Student: Which surface of the target, the chemotaxis protein CheX from Breoghania, does this nanobody cover?

The target sequence is: MLIINLPEHLDIEAASDLKATLTAEDGGDRAVCVNAQQVSRVGTACIQVLLSAGRSLSTEGRTFTINAPSPAFLAACADLGLVEELQRWSTD

The starting binder is: EVQLVESGGGLVEAGGSLRLSCVASGLIFSRRDMAWFRQVPGQEREFVSHISSNGGSTYYADSVKGRFTISRDNAKNAMYLQMNELKPDDTAVYYCAALHFSVNDIEEEKYYKFWGQGTQVTVSS

A model of the two together, with the target as the first chain:
Amino acid sequence: MLIINLPEHLDIEAASDLKATLTAEDGGDRAVCVNAQQVSRVGTACIQVLLSAGRSLSTEGRTFTINAPSPAFLAACADLGLVEELQRWSTD
Amino acid sequence: EVQLVESGGGLVEAGGSLRLSCVASGLIFSRRDMAWFRQVPGQEREFVSHISSNGGSTYYADSVKGRFTISRDNAKNAMYLQMNELKPDDTAVYYCAALHFSVNDIEEEKYYKFWGQGTQVTVSS
Repeated sequence: MLIINLPEHLDIEAASDLKATLTAEDGGDRAVCVNAQQVSRVGTACIQVLLSAGRSLSTEGRTFTINAPSPAFLAACADLGLVEELQRWSTD
Repeated sequence: EVQLVESGGGLVEAGGSLRLSCVASGLIFSRRDMAWFRQVPGQEREFVSHISSNGGSTYYADSVKGRFTISRDNAKNAMYLQMNELKPDDTAVYYCAALHFSVNDIEEEKYYKFWGQGTQVTVSS
């Protein structure tokens, strides 16, 4: 299982790095778990990267989980109208 | 433009010591986990050591554990590898690398976004 630890601040640079890390898993066979407990600020770009990854992994039949999303992470998803998509991959 | 520049390589007799340096520019160094890899021509890159972004966690390949020490100085945007008790098998080009994002698979070269050009270390018997 690949574990990705999100930092406190998810800006545009973090979105680029997150996309690169998830793209390195393309064609693999491992589950991906994203730990979001430390997030205090998250931009739209990072959320879009996570959504794209979740859809891609689902297409490959692989597990994608967002673990322990912080209140700030949940609020940002809610502001974007993405609560149902988040619930699909959330364990909490 | 991100650049990682290694230095400190050279020729040394077996049992000797070298200290490698990697100076980074064009990135927020204090936010990046860093690593050393090495490569013998014709072989795949081999993981050597990893250090967390704040320097609080270090990890070593079994082949170098106890002989090599990784460190960093975030104020100088620099990472170091102190190599003691060098063996001919340590002969390689040594690369510094910066991780894409914090992951548990720190030994896999595919998770490293930025790489230096390498510095040659040659250990004579």

Tutor: It covers the target's first strand, the following loop and a neighboring helix, mostly with its CDR3 loop. Numbering is sequential along each chain, not by an antibody scheme. No binder here has been made or tested; structures and outcomes alike are computed.

Student: What happens to affinity with tryptophan in place of the binder's Phe101?

Tutor: Predicted affinity falls sharply. The phenylalanine nestles among the target's Ile4, Leu6, Pro7, Ala14, Asp17, Leu18 and Thr21. With tryptophan, no reliable binding arrangement emerges, perhaps because the double ring overfills this largely hydrophobic pocket.

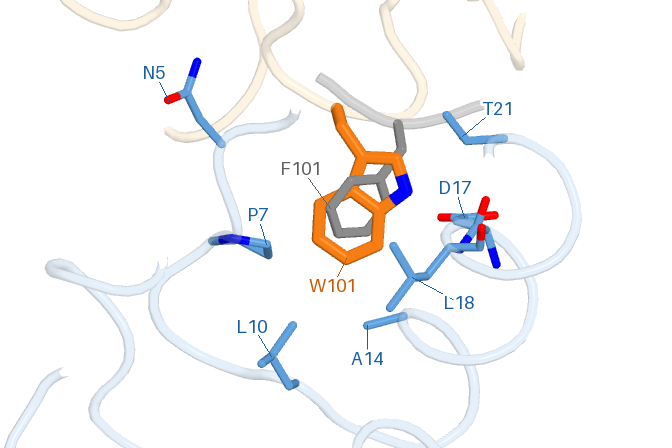
Tryptophan (orange) in place of Phe101 (gray), with target residues including Pro7, Ala14 and Leu18 in blue. Each close-up shows one of several predicted models, with close polar atoms joined by dashes; only those that persist from model to model count as bonds in the text.

Student: Does arginine in place of Val103 undermine what the binder does well?

Tutor: No, it is predicted to keep pace. Both side chains touch the target's Leu2, though arginine brings positive charge near the target's Arg30 and some contacts elsewhere loosen. We keep valine.

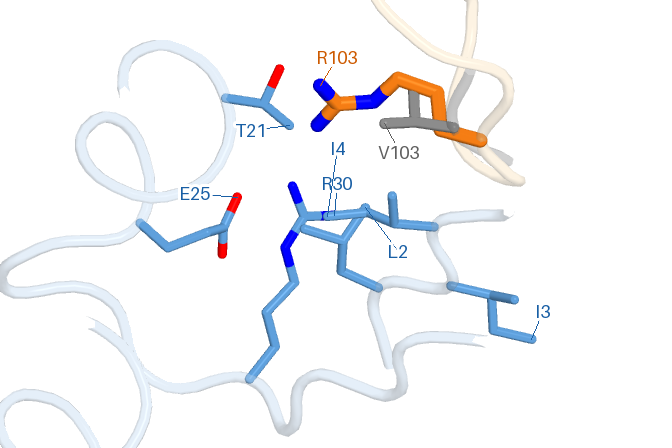
Arginine in place of Val103, near the target's Leu2 and Arg30.

Student: Does proline in place of Arg31, in CDR1, weaken or strengthen binding?

Tutor: Neither; predicted binding is steady. Neither residue makes lasting contact with the target, which may explain the tolerance, although the binder's neighboring Arg32 loses its salt bridge to the target's Glu13. Arg31 stays.

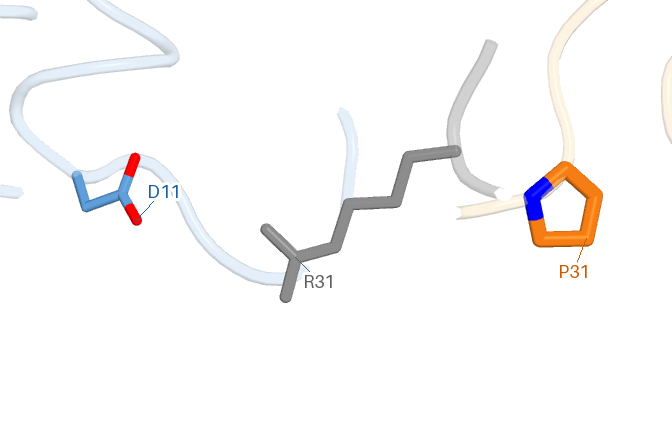
Proline in place of Arg31, with the target's Asp11.

Student: How does affinity respond to leucine in place of Tyr111?

Tutor: It holds steady in the prediction. Tyrosine rests against the target's Leu2 and Ala24 and hydrogen-bonds to Glu25 and Arg30, while leucine only grazes that patch. Those bonds may contribute little, or small gains elsewhere may compensate. Tyrosine stays.

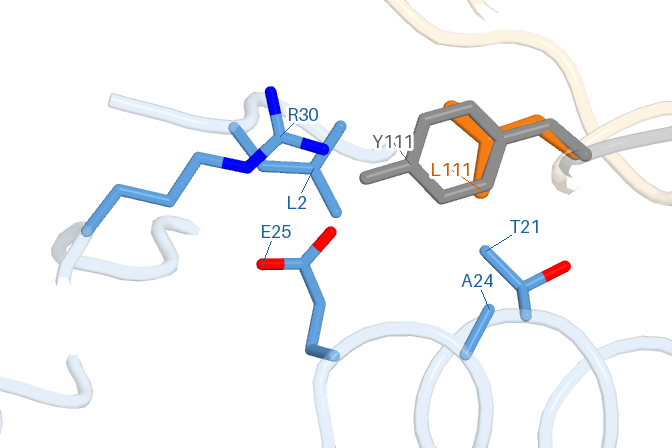
Leucine in place of Tyr111, near the target's Leu2, Ala24, Glu25 and Arg30.

Student: Does tyrosine in place of His100 undermine the interface?

Tutor: No, it builds on it, with better predicted binding, and this becomes the best design so far. Both rings lie against the target's Ala20, so the contacts alone don't explain the gain. The larger, less polar ring may cover that methyl group better.

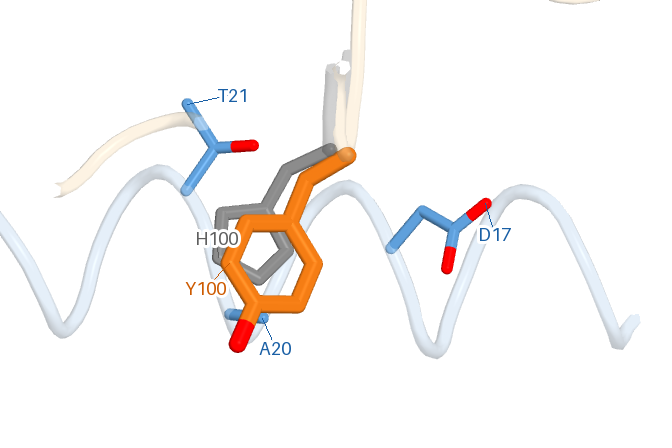
Tyrosine in place of His100, beside the target's Asp17, Ala20 and Thr21.

Student: Is binding weaker or stronger with leucine in place of Asn104?

Tutor: Much weaker, by prediction. Asparagine hydrogen-bonds to the backbone of the target's Met1 and Ile3, and its own backbone pairs with Ile3. Leucine's side chain cannot hydrogen-bond, and the complex no longer settles convincingly, suggesting that the amide anchors the loop to the strand.

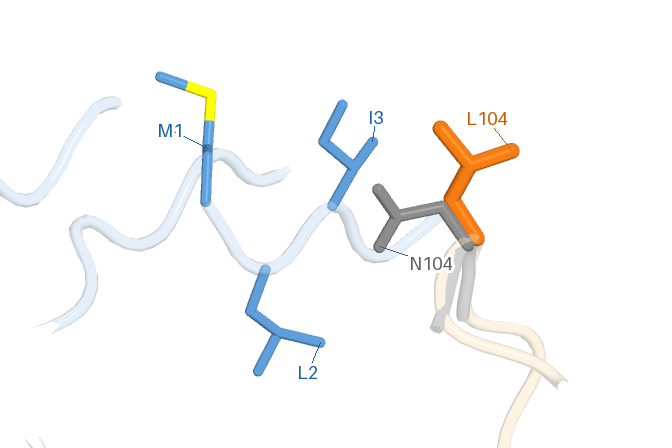
Leucine in place of Asn104, alongside the target's Met1, Leu2 and Ile3.

Student: What happens to affinity with histidine in place of Lys110?

Tutor: Computed affinity hardly moves. Lysine leans on the target's Ala24 but sits near the like-charged Arg30. Histidine avoids that repulsion and only brushes Ala24, so the effects may cancel. We keep lysine.

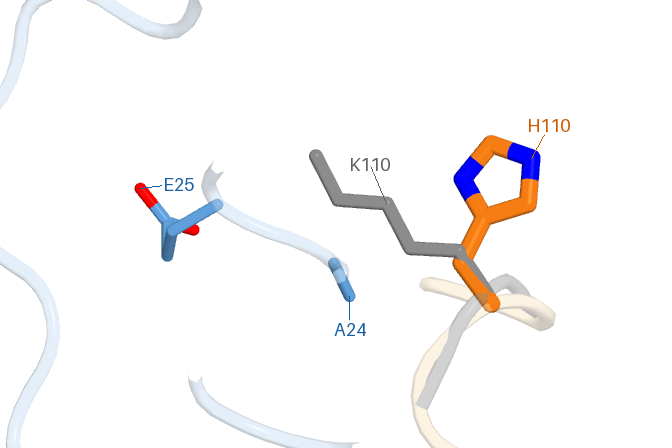
Histidine in place of Lys110, near the target's Ala24 and Glu25.

Student: With Tyr100 now next door, does tryptophan in place of Phe101 undermine the best design so far?

Tutor: Yes, severely, in the prediction. Phenylalanine occupies the same pocket, here also reaching the target's Leu10, while tryptophan again yields no dependable complex. The new neighbor apparently makes no extra room.

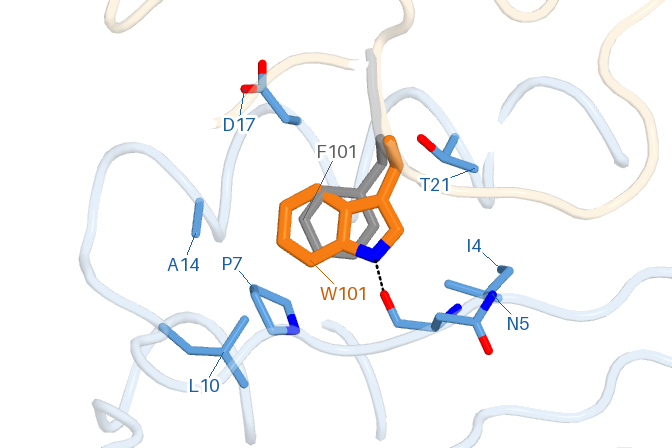
Tryptophan in place of Phe101, amid the target's Ile4, Pro7, Leu10 and Ala14.

Student: Does phenylalanine in place of Tyr111 weaken or strengthen binding?

Tutor: It strengthens predicted binding, and we carry it forward with Tyr100. The ring still covers the target's Leu2, Thr21 and Ala24, while the hydrogen bonds to Glu25 and Arg30 vanish. Since leucine also does without them, they may not repay the cost of taking the hydroxyl out of water. Phenylalanine avoids that cost and keeps the packing.

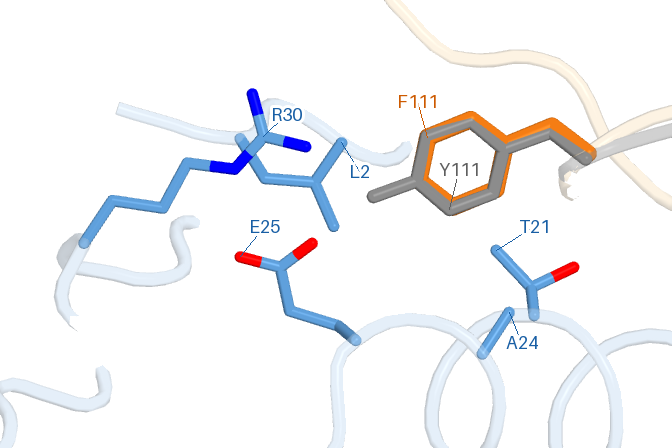
Phenylalanine in place of Tyr111, by the target's Leu2, Thr21, Ala24 and Glu25.

Student: What does glycine in place of Ser102 do to affinity?

Tutor: Predicted affinity stays level. Serine bonds to the target's Asn5 through both backbone and side chain. Glycine retains the backbone hydrogen bond, which seems to suffice. Serine remains.

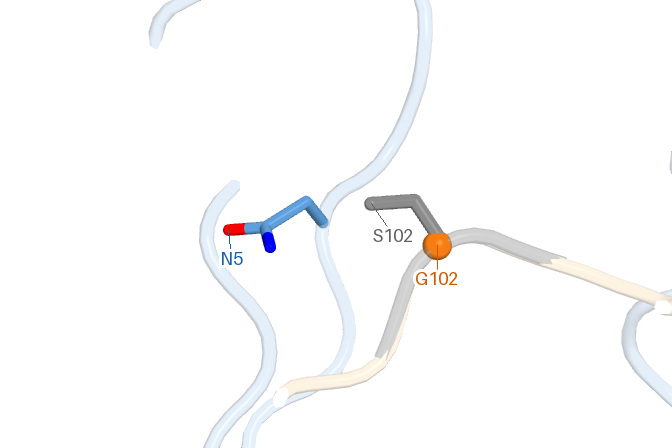
Glycine in place of Ser102, opposite the target's Asn5.

Student: Does asparagine in place of Tyr100 undermine the best design so far?

Tutor: Yes, predicted binding is worse. Tyrosine sits against the target's Ala20, whereas asparagine merely skims Asp17, Ala20 and Thr21. A short polar side chain probably leaves this helix face poorly covered.

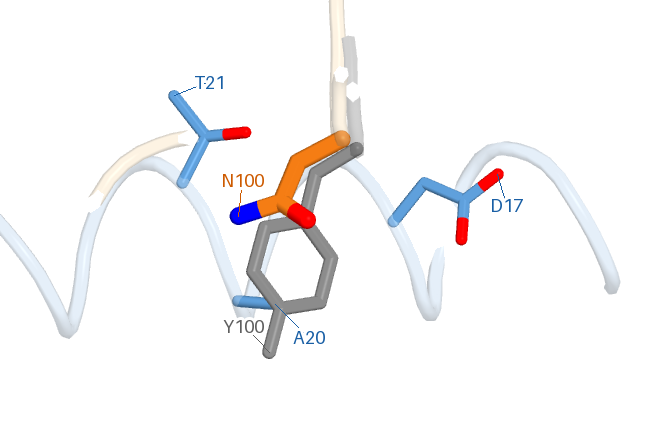
Asparagine in place of Tyr100, facing the target's Asp17, Ala20 and Thr21.

Student: Does proline in place of Arg32 weaken or strengthen binding?

Tutor: It weakens predicted binding. Arginine forms salt bridges with the target's Glu13 and Asp17; proline makes no lasting contact, and the binder's Tyr100 and Phe101 also lose some packing. The missing charge is a likely cause, though proline may also distort the loop.

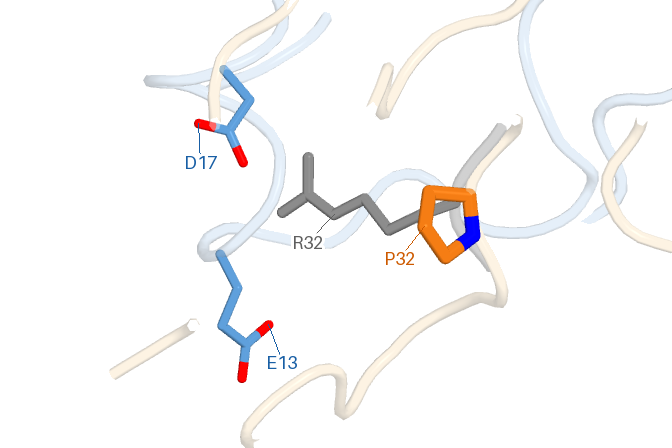
Proline in place of Arg32, near the target's Glu13 and Asp17.

Student: What happens to affinity with tyrosine in place of Phe101?

Tutor: Predicted affinity drops steeply. Tyrosine keeps phenylalanine's contacts except the one with the target's Leu10, which hardly explains so large a loss. Its hydroxyl may crowd the pocket or be buried without a hydrogen-bonding partner.

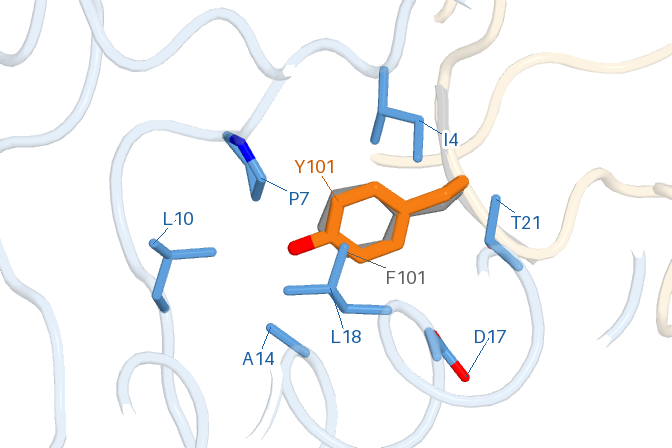
Tyrosine in place of Phe101, among the target's Ile4, Pro7, Leu10 and Leu18.

Student: Does aspartate in place of Tyr100 undermine the existing fit?

Tutor: Yes, binding is expected to suffer. Like asparagine, it gives up the packing on the target's Ala20 for glancing contact, and the binder's Lys110 loses a hydrogen bond to the target's Ala24 backbone. Negative charge near the target's Asp17 may hurt, but neutral asparagine also loses ground, pointing to the missing ring.

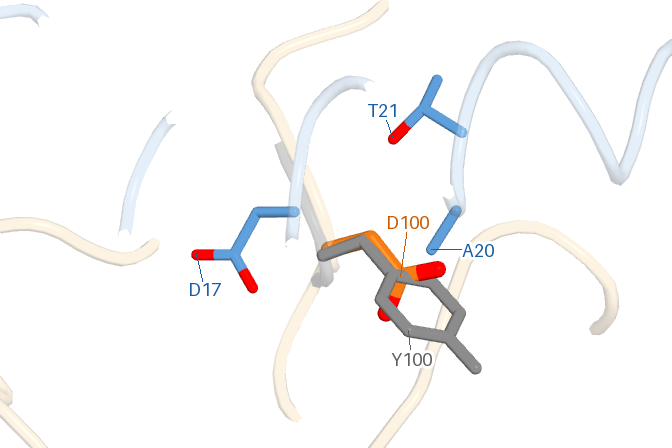
Aspartate in place of Tyr100, next to the target's Asp17, Ala20 and Thr21.

Student: Does leucine in place of Ser102 weaken or strengthen binding?

Tutor: It weakens modelled binding. The backbone bond to the target's Asn5 survives, while the side-chain hydrogen bond gives way to packing. Glycine loses that bond harmlessly, so the likelier problem is greasy bulk against a polar residue.

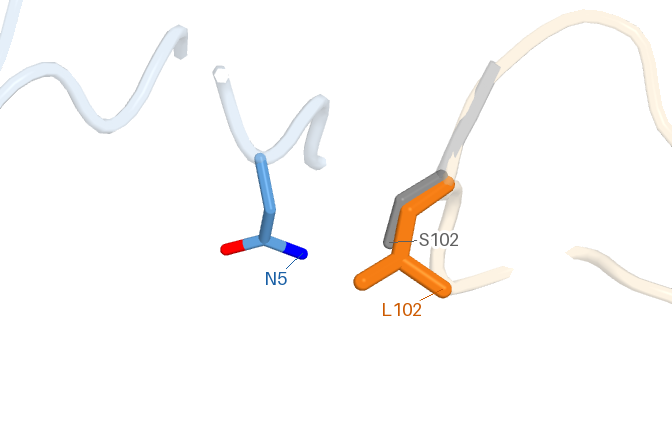
Leucine in place of Ser102, beside the target's Asn5.

Student: What happens to affinity with isoleucine in place of Phe101?

Tutor: Predicted affinity rises greatly, and we keep this replacement. Isoleucine still touches the target's Ile4, Pro7 and Leu18 and picks up Thr21, while letting go of Leu6, Leu10, Ala14 and Asp17. Given the tryptophan and tyrosine trials, a compact, branched hydrocarbon probably fits this pocket with less strain than a ring.

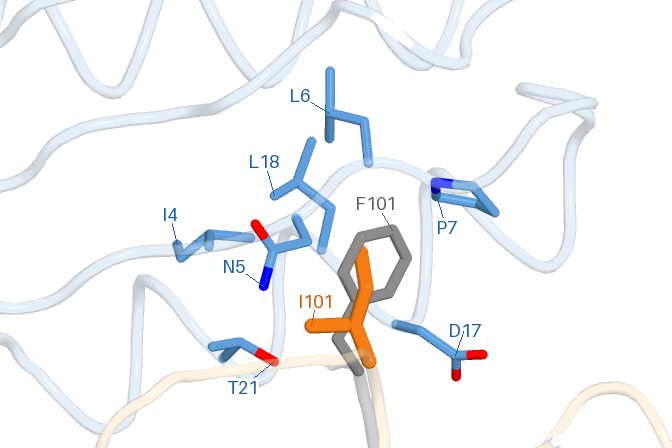
Isoleucine in place of Phe101, amid the target's Ile4, Pro7, Leu18 and Thr21.

Student: Which design is best overall?

Tutor: The one combining Tyr100, Ile101 and Phe111, which is predicted to bind far better than the starting binder, with a confidently modelled interface.

Its sequence is: EVQLVESGGGLVEAGGSLRLSCVASGLIFSRRDMAWFRQVPGQEREFVSHISSNGGSTYYADSVKGRFTISRDNAKNAMYLQMNELKPDDTAVYYCAALYISVNDIEEEKFYKFWGQGTQVTVSS

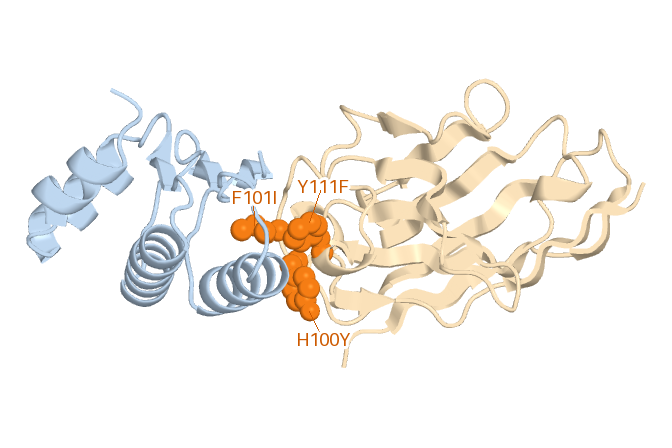
The whole final complex, with the target pale blue, the binder pale orange and the changed side chains as orange spheres.

Student: So what does this target want from a binder?

Tutor: The predictions favor a compact hydrophobic side chain at binder position 101, between the target's strand and helix. Along the helix they favor aromatic rings: tyrosine at 100 over the target's Ala20, and phenylalanine at 111 over its Leu2, Thr21 and Ala24. Against the strand, they favor a small residue at 102 and asparagine at 104, preserving hydrogen bonds to the target's backbone.

The binder's Arg32 supplies positive charge for the target's Glu13 and Asp17. The binder's Lys113 and Asp105 also form salt bridges, with Asp17 and Arg30 respectively, though no trial varies them. Binder positions 31, 103 and 110 tolerate the replacements tried.

The predictions argue against tryptophan or tyrosine at 101, short polar residues at 100, leucine at 102 or 104, and proline at 32. Throughout, a suitable fit appears to matter more than touching as many target residues as possible.